Side-chain chemistry at the interface between a nanobody and a bacterial addiction module toxin

A surface that mixes hydrophobic side chains with charged and polar ones poses a double problem: a binder must cover the former without depriving the latter of water or a suitable partner. The largely helical site considered here, on a bacterial addiction module toxin, was of this kind. All structures and binding effects described below were computed, and none was measured.

Target sequence: MLTIKYTKQFKKSLKKMTRQGKDLNKLFEIVSLLKSKHAIPKKNRDHALQGRYRGTIGVRELHIEPDWLLVYQIIDDELVLILVDTGSHSDLF

Starting nanobody (VHH) sequence: QLQLVESGGGLVQAGGSMRLSCAASRNIADAAMGWHRQAPGKQRELVAKIFLVVAEYADSVKGRFTISRDNTKNTVYLQMNSLKVEDTAVYYCAAEILPSEPDYWGQGTQVTVSS

Predicted starting complex, target first:
Amino acid sequence: MLTIKYTKQFKKSLKKMTRQGKDLNKLFEIVSLLKSKHAIPKKNRDHALQGRYRGTIGVRELHIEPDWLLVYQIIDDELVLILVDTGSHSDLF
Amino acid sequence: QLQLVESGGGLVQAGGSMRLSCAASRNIADAAMGWHRQAPGKQRELVAKIFLVVAEYADSVKGRFTISRDNTKNTVYLQMNSLKVEDTAVYYCAAEILPSEPDYWGQGTQVTVSS
């Protein structure tokens, strides 16, 4: 099981998503798969981002919903899952 | 295994306030934690849920109840204000760790609101 950490930006963005009525159960299910290192379903289109994301290499993205994304990073040798940010494609890119 | 122990229930007059506590036997910082209640003859219903930094509430308690947690004490709270007789129930703490696992439940604490 990975230890979950999240950025200040993720906290702000998640609160915004809940004000927009997003279903937190969908986030819980995806985060549970990530922290237990289970395979992510194909429908969530999990993939590595090329290059840097806000100055960081090794960041990944998946779709909780078609236009609700989760940007995250796994630091394997520290056993850490970092929730970097969340939101629509336009919010994040 | 995770054990949950509720406390803080009791008798209170309508319009009053009460704070419930739920002590967990291990770290619950990344669990989905919730309070449910069951009135006599009724089905158990969700009252409040907290995951990471966000909370959700049943419509019947919005604006009156607040869920929170203290990760340093592995404890979840339910602050109940402006209590009504219809809030009378046994209140249960619940934890969801993984969707593939059964939820964990406490034994419950009685809240009785008198008119």

Residues were numbered sequentially along each chain, not by an antibody scheme. Each step was compared with the baseline, the best design up to that point.

1. The change A32L enlarged a CDR1 alanine that rested against target F28. Once it was made, the predicted interaction was strengthened, and the variant became the baseline. Leucine lay against the same ring, and binder D30 gained packing against target K35. The larger aliphatic group probably covered the phenylalanine more fully than a methyl could.

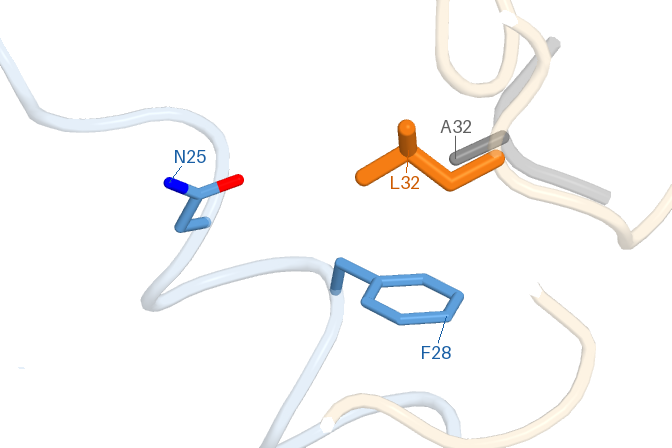
A32L beside target N25 and F28, with the old side chain in gray, the new one in orange and target residues in blue. In every panel, a dashed line is a polar contact in that particular model; a bond that most other predictions lack is treated as absent in the text.

2. In CDR2, K49S shortened a lysine that was hydrogen-bonded to target N25. After this change, the binder was predicted to hold the target far more loosely than the baseline did, and lysine was kept. The variant could not be placed reliably, so its contacts were unknown. Serine was presumably too short to reach the lysine's polar partner.

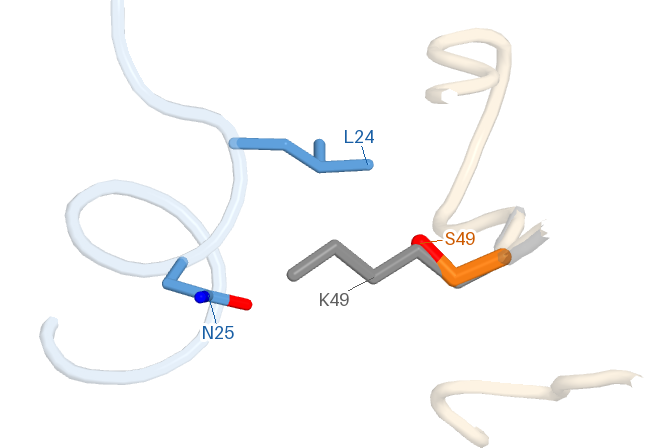
K49S near target L24 and N25, with the variant laid onto the earlier design's pose.

3. F51L removed a CDR2 ring that lay among target L24, L27, F28 and V31. The resulting binder underperformed the baseline in the prediction and was set aside. Leucine reached only L27 and F28, which suggested that it left part of this hydrophobic patch uncovered.

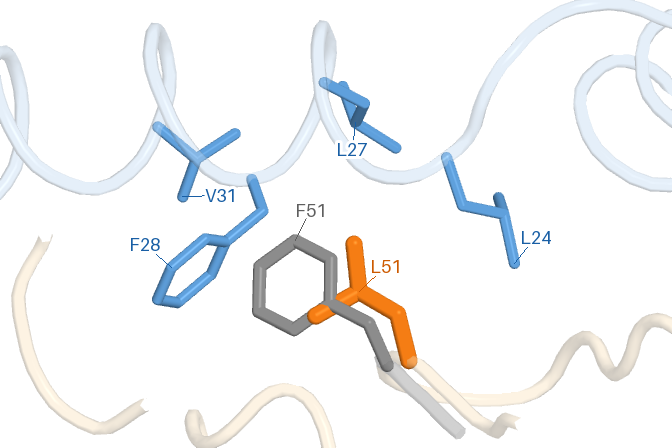
F51L with target L24, L27, F28 and V31.

4. L32F put an aromatic ring in place of the binder leucine touching target F28. With this change, the modelled interaction was undermined, so leucine stayed. The ring spread across target L24, N25 and F28, while hydrogen bonds from binder K49 to target N25 and from binder E56 to the target L24 backbone disappeared. The extra bulk seemed to cost more in displaced neighbours than it returned in packing.

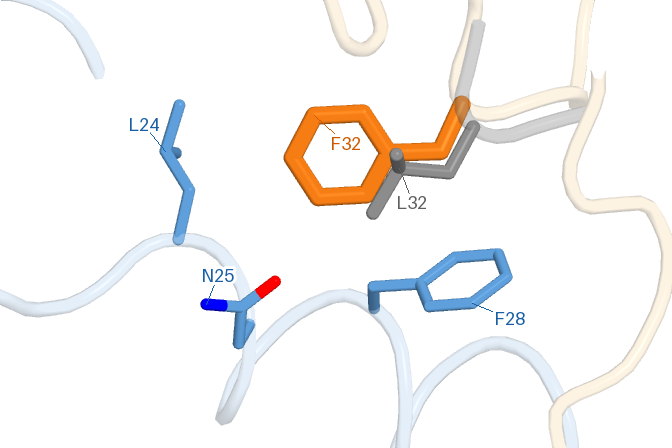
L32F with target L24, N25 and F28.

5. E56S+E96Q removed two negative charges from the binder. E56 in CDR2 had touched target L24 and hydrogen-bonded to its backbone, close to target D23, while E96 in CDR3 had rested on target F28. After both changes, the binder was expected to hold on more tightly, and the pair was carried forward. S56 made no lasting contact, and Q96 remained on F28. Relief of repulsion from D23 was a plausible cause, as was a neutral amide beside the ring, but the two effects could not be separated.

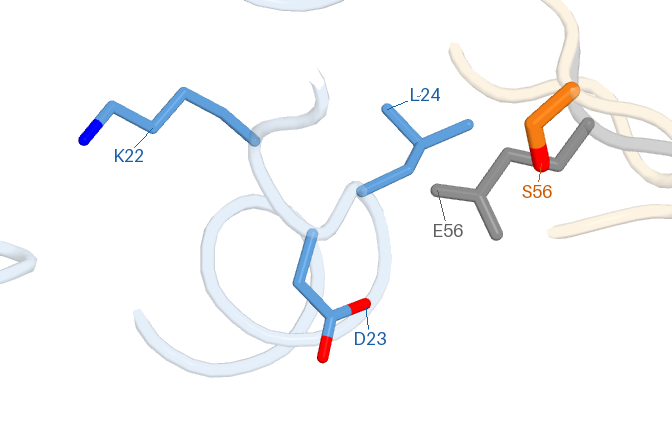
E56S with target K22, D23 and L24.

6. D103P altered a CDR3 aspartate that had no persistent contact with the target. This binder matched the baseline in predicted binding and was not adopted. Proline likewise stayed off the target, and binder L98 lost its contact with target M1. The position appeared to matter little to the interface.

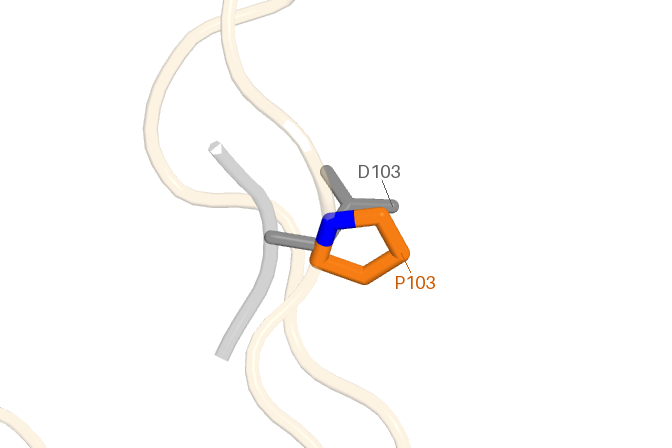
D103P, with no target residue close enough to be drawn.

7. D30M replaced a CDR1 aspartate that touched target I4 and formed a salt bridge with target K35. Once it was made, the computed interaction was weakened, and aspartate was retained. Methionine still met I4 but could not pair with the lysine, and binder L52 lost contact with target F10. A hydrophobic chain was apparently a poor exchange for the charge.

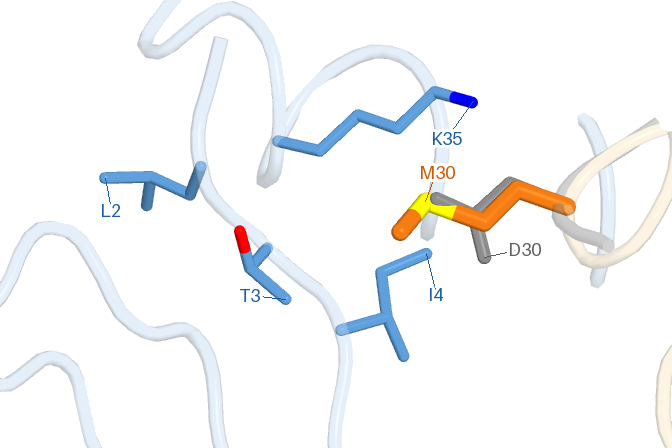
D30M with target L2, T3, I4 and K35.

8. F51W enlarged the binder ring seated among target L24, L27, F28 and V31. Afterwards the modelled hold was looser than that of the baseline, which stood. Tryptophan reached the same residues, but neighbouring binder L52 came away from target F10. The indole may have fitted only by shifting the loop.

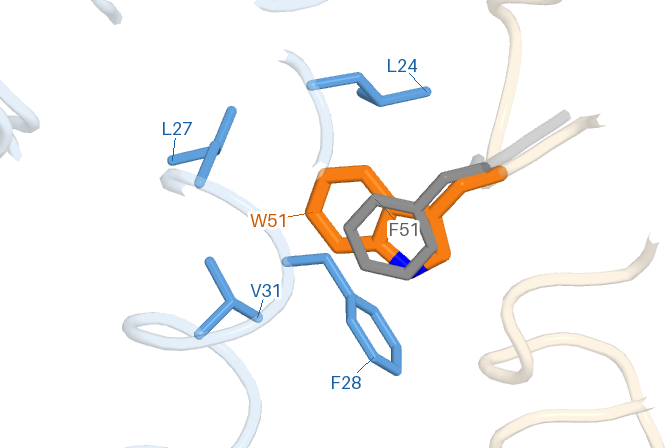
F51W with target L24, L27, F28 and V31.

9. P99A exchanged a CDR3 proline that lay against target F28, E29 and S32. The alanine variant was predicted to outbind the baseline and replaced it. A99 kept the contacts with F28 and E29 and formed a backbone hydrogen bond to S32. Binder L98 also settled against target S32 and K35, although the salt bridge from binder D30 to K35 was lost. Proline lacks an amide hydrogen and restricts the backbone, so its removal probably let the loop meet the helix more favorably.

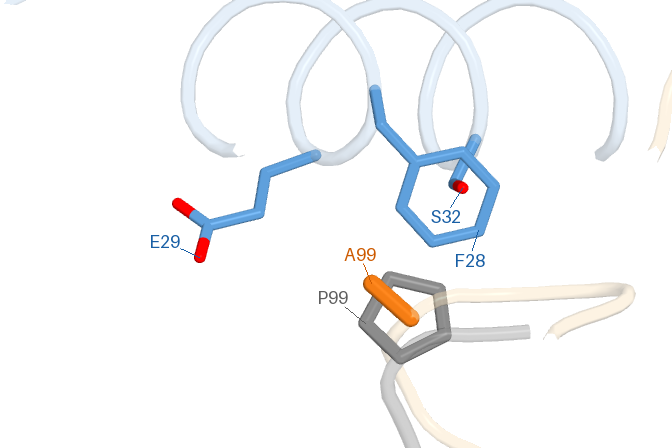
P99A with target F28, E29 and S32.

10. V54G deleted a CDR2 side chain that contacted target L14, K15, T18 and L24. Once this was done, the predicted interaction was strengthened, and glycine entered the baseline. It only grazed L14, T18 and L24, but binder V53 now reached target L14, and binder D30 regained its salt bridge with target K35. The stiff, β-branched valine may have held the loop in a less suitable position, despite its own contacts.

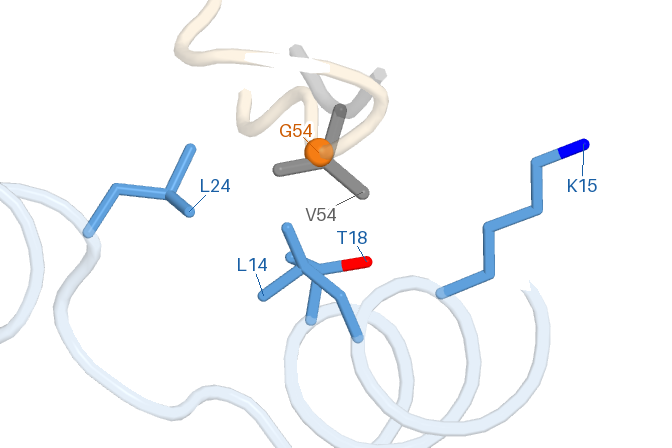
V54G with target L14, K15, T18 and L24.

11. Q96F substituted a ring for the binder glutamine resting on target F28. After the change, the binder was computed to hold the target more loosely, and glutamine stayed. Phenylalanine touched the same residue, so the contacts did not explain the loss.

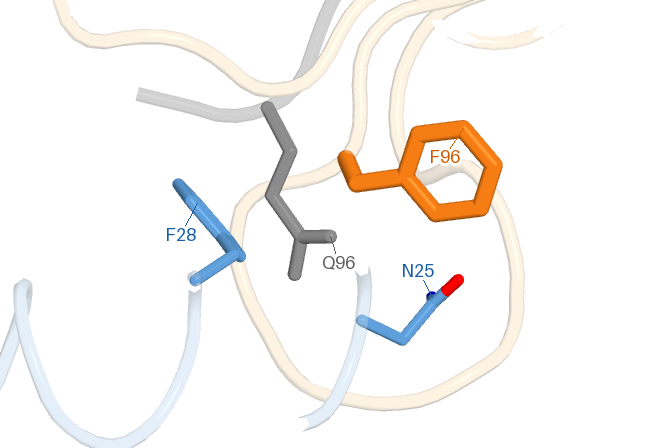
Q96F with target N25 and F28.

12. A99F enlarged the binder alanine that touched target F28 and E29 and bonded through its backbone to target S32. The variant was on a par with the baseline in predicted binding, and alanine was kept. Phenylalanine lost the F28 contact but preserved both the E29 contact and the hydrogen bond, consistent with the backbone mattering more here than the side chain.

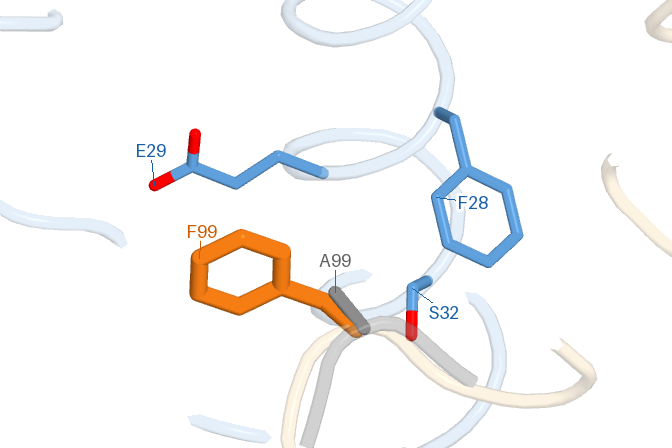
A99F with target F28, E29 and S32.

13. L32W replaced the binder leucine, which by then touched target N25 and F28. With tryptophan in place, the predicted interaction was severely undermined, and the change was dropped. Only the F28 contact remained. Together with the alanine and phenylalanine results, this pointed to a space suited to a medium aliphatic group and too confined for rings.

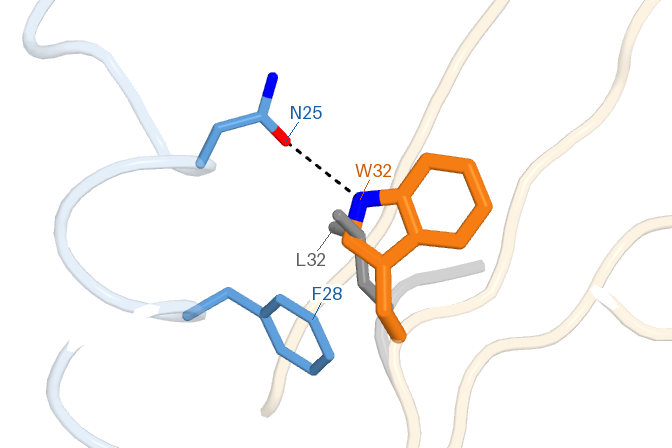
L32W with target N25 and F28.

14. D30E+G54E placed glutamate at two binder positions. D30 had touched target I4 and paired with target K35, while G54 had lightly brushed target L14, T18 and L24. After these changes, the binder was expected to hold on about as tightly as the baseline, and neither was carried forward. E30 kept the aspartate's contacts and added a hydrogen bond to the I4 backbone, and E54 lay along target L14, K15 and L24. Elsewhere, binder L52 gained target I4, but binder K49 lost target L24 and binder V53 lost target L14 and K15. Gains and losses may have cancelled, though neither change was assessed alone.

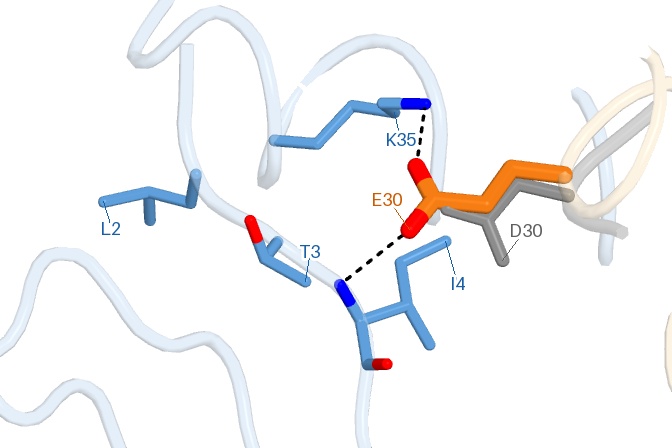
D30E with target L2, T3, I4 and K35.

15. G54Y introduced a ring where the binder glycine skimmed target L14, T18 and L24. This binder fell far short of the baseline in predicted binding, so glycine remained. Tyrosine pressed against those residues, and binder F51 and L98 gained contacts with target L24 and S36, respectively. However, binder K49 lost a salt bridge that it made with target D23 in the baseline. The rigid bulk probably displaced CDR2 at a cost that added packing could not repay.

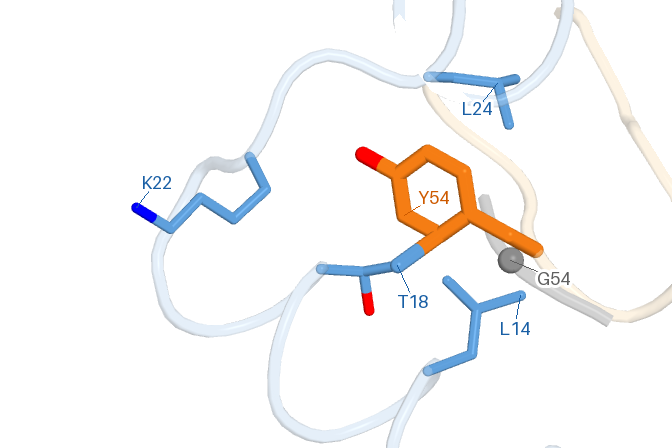
G54Y with target L14, T18, K22 and L24.

16. F51L was made again, now in a baseline whose phenylalanine touched target L27, F28 and V31. Once it was made, the computed interaction was greatly weakened, and the ring was retained. Leucine met target L24, L27 and F28 but, as in step 3, missed V31. Reaching that valine seemed to be part of the ring's value, although the contacts did not explain why the penalty was larger this time.

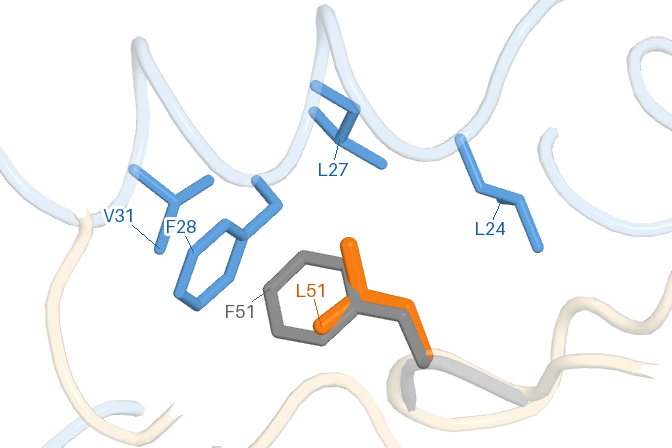
F51L among target L24, L27, F28 and V31.

17. A55E added a charge at a CDR2 alanine in only glancing contact with target T18 and L24. Afterwards the modelled hold was about as tight as before, and the baseline was unchanged. Glutamate was equally peripheral, and its carboxylate probably remained in water.

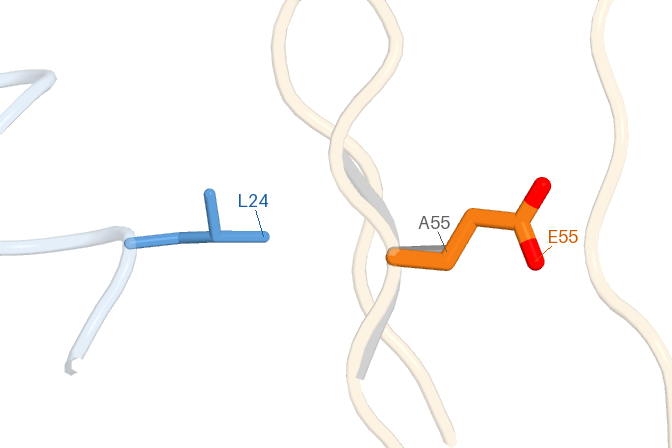
A55E with target L24.

18. V53E replaced a CDR2 valine that lay against target Y6, K11, L14 and K15. The glutamate variant was predicted to match the baseline, and valine was kept. E53 touched Y6 and K11 and hydrogen-bonded to Y6, but no longer met L14 or K15. The polar gain may have balanced the lost packing.

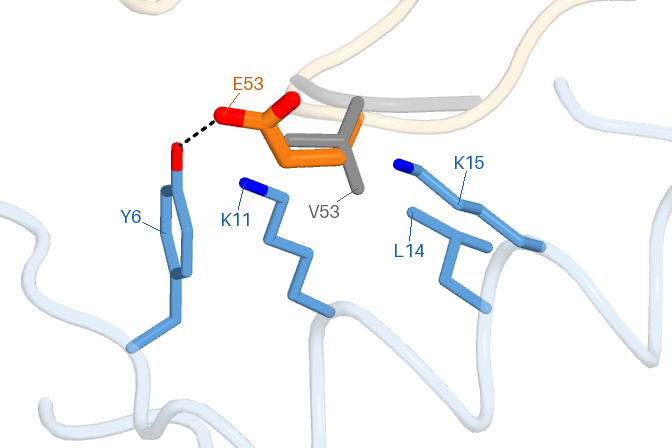
V53E with target Y6, K11, L14 and K15.

The best design overall was the one reached in step 10, carrying A32L+V54G+E56S+E96Q+P99A. It was predicted to bind far better than the starting nanobody, and its interface was modelled with confidence.

Final sequence: QLQLVESGGGLVQAGGSMRLSCAASRNIADALMGWHRQAPGKQRELVAKIFLVGASYADSVKGRFTISRDNTKNTVYLQMNSLKVEDTAVYYCAAQILASEPDYWGQGTQVTVSS

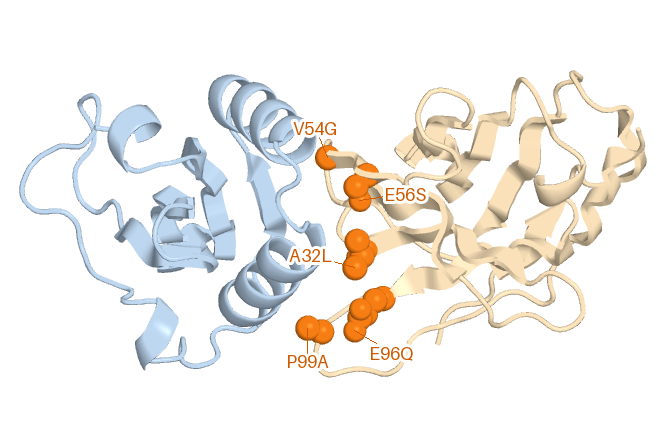
The whole final complex, with the target in pale blue, the binder in pale orange and the side chains that differ from the start as orange spheres.

Taken together, the predictions favored closely sized hydrophobic groups around target F28. Binder position 51 was best served by phenylalanine, spanning target L27, F28 and V31, and position 32 by leucine; smaller and larger replacements fared worse at both. Binder L52 and V53 extended the interface over target Y6, F10 and L14, although position 53 also accepted glutamate. Around this core, the predictions favored complementary charges: lysine at binder position 49 for target D23 and N25, and an acidic residue at position 30 for target K35.

In the binder's loops, they favored glycine at 54 and a residue at 99 whose backbone could bond to target S32, with neutral polar residues at 56 and 96 preferred as a pair. The changes at 55 and 103 made little difference. The choices to avoid were aromatic rings at 32, 54 and 96, valine at 54, proline at 99, and loss of the charged side chains at 30 and 49. On this surface, touching more of the target did not reliably improve predicted binding, particularly when it disturbed the polar contacts of binder K49.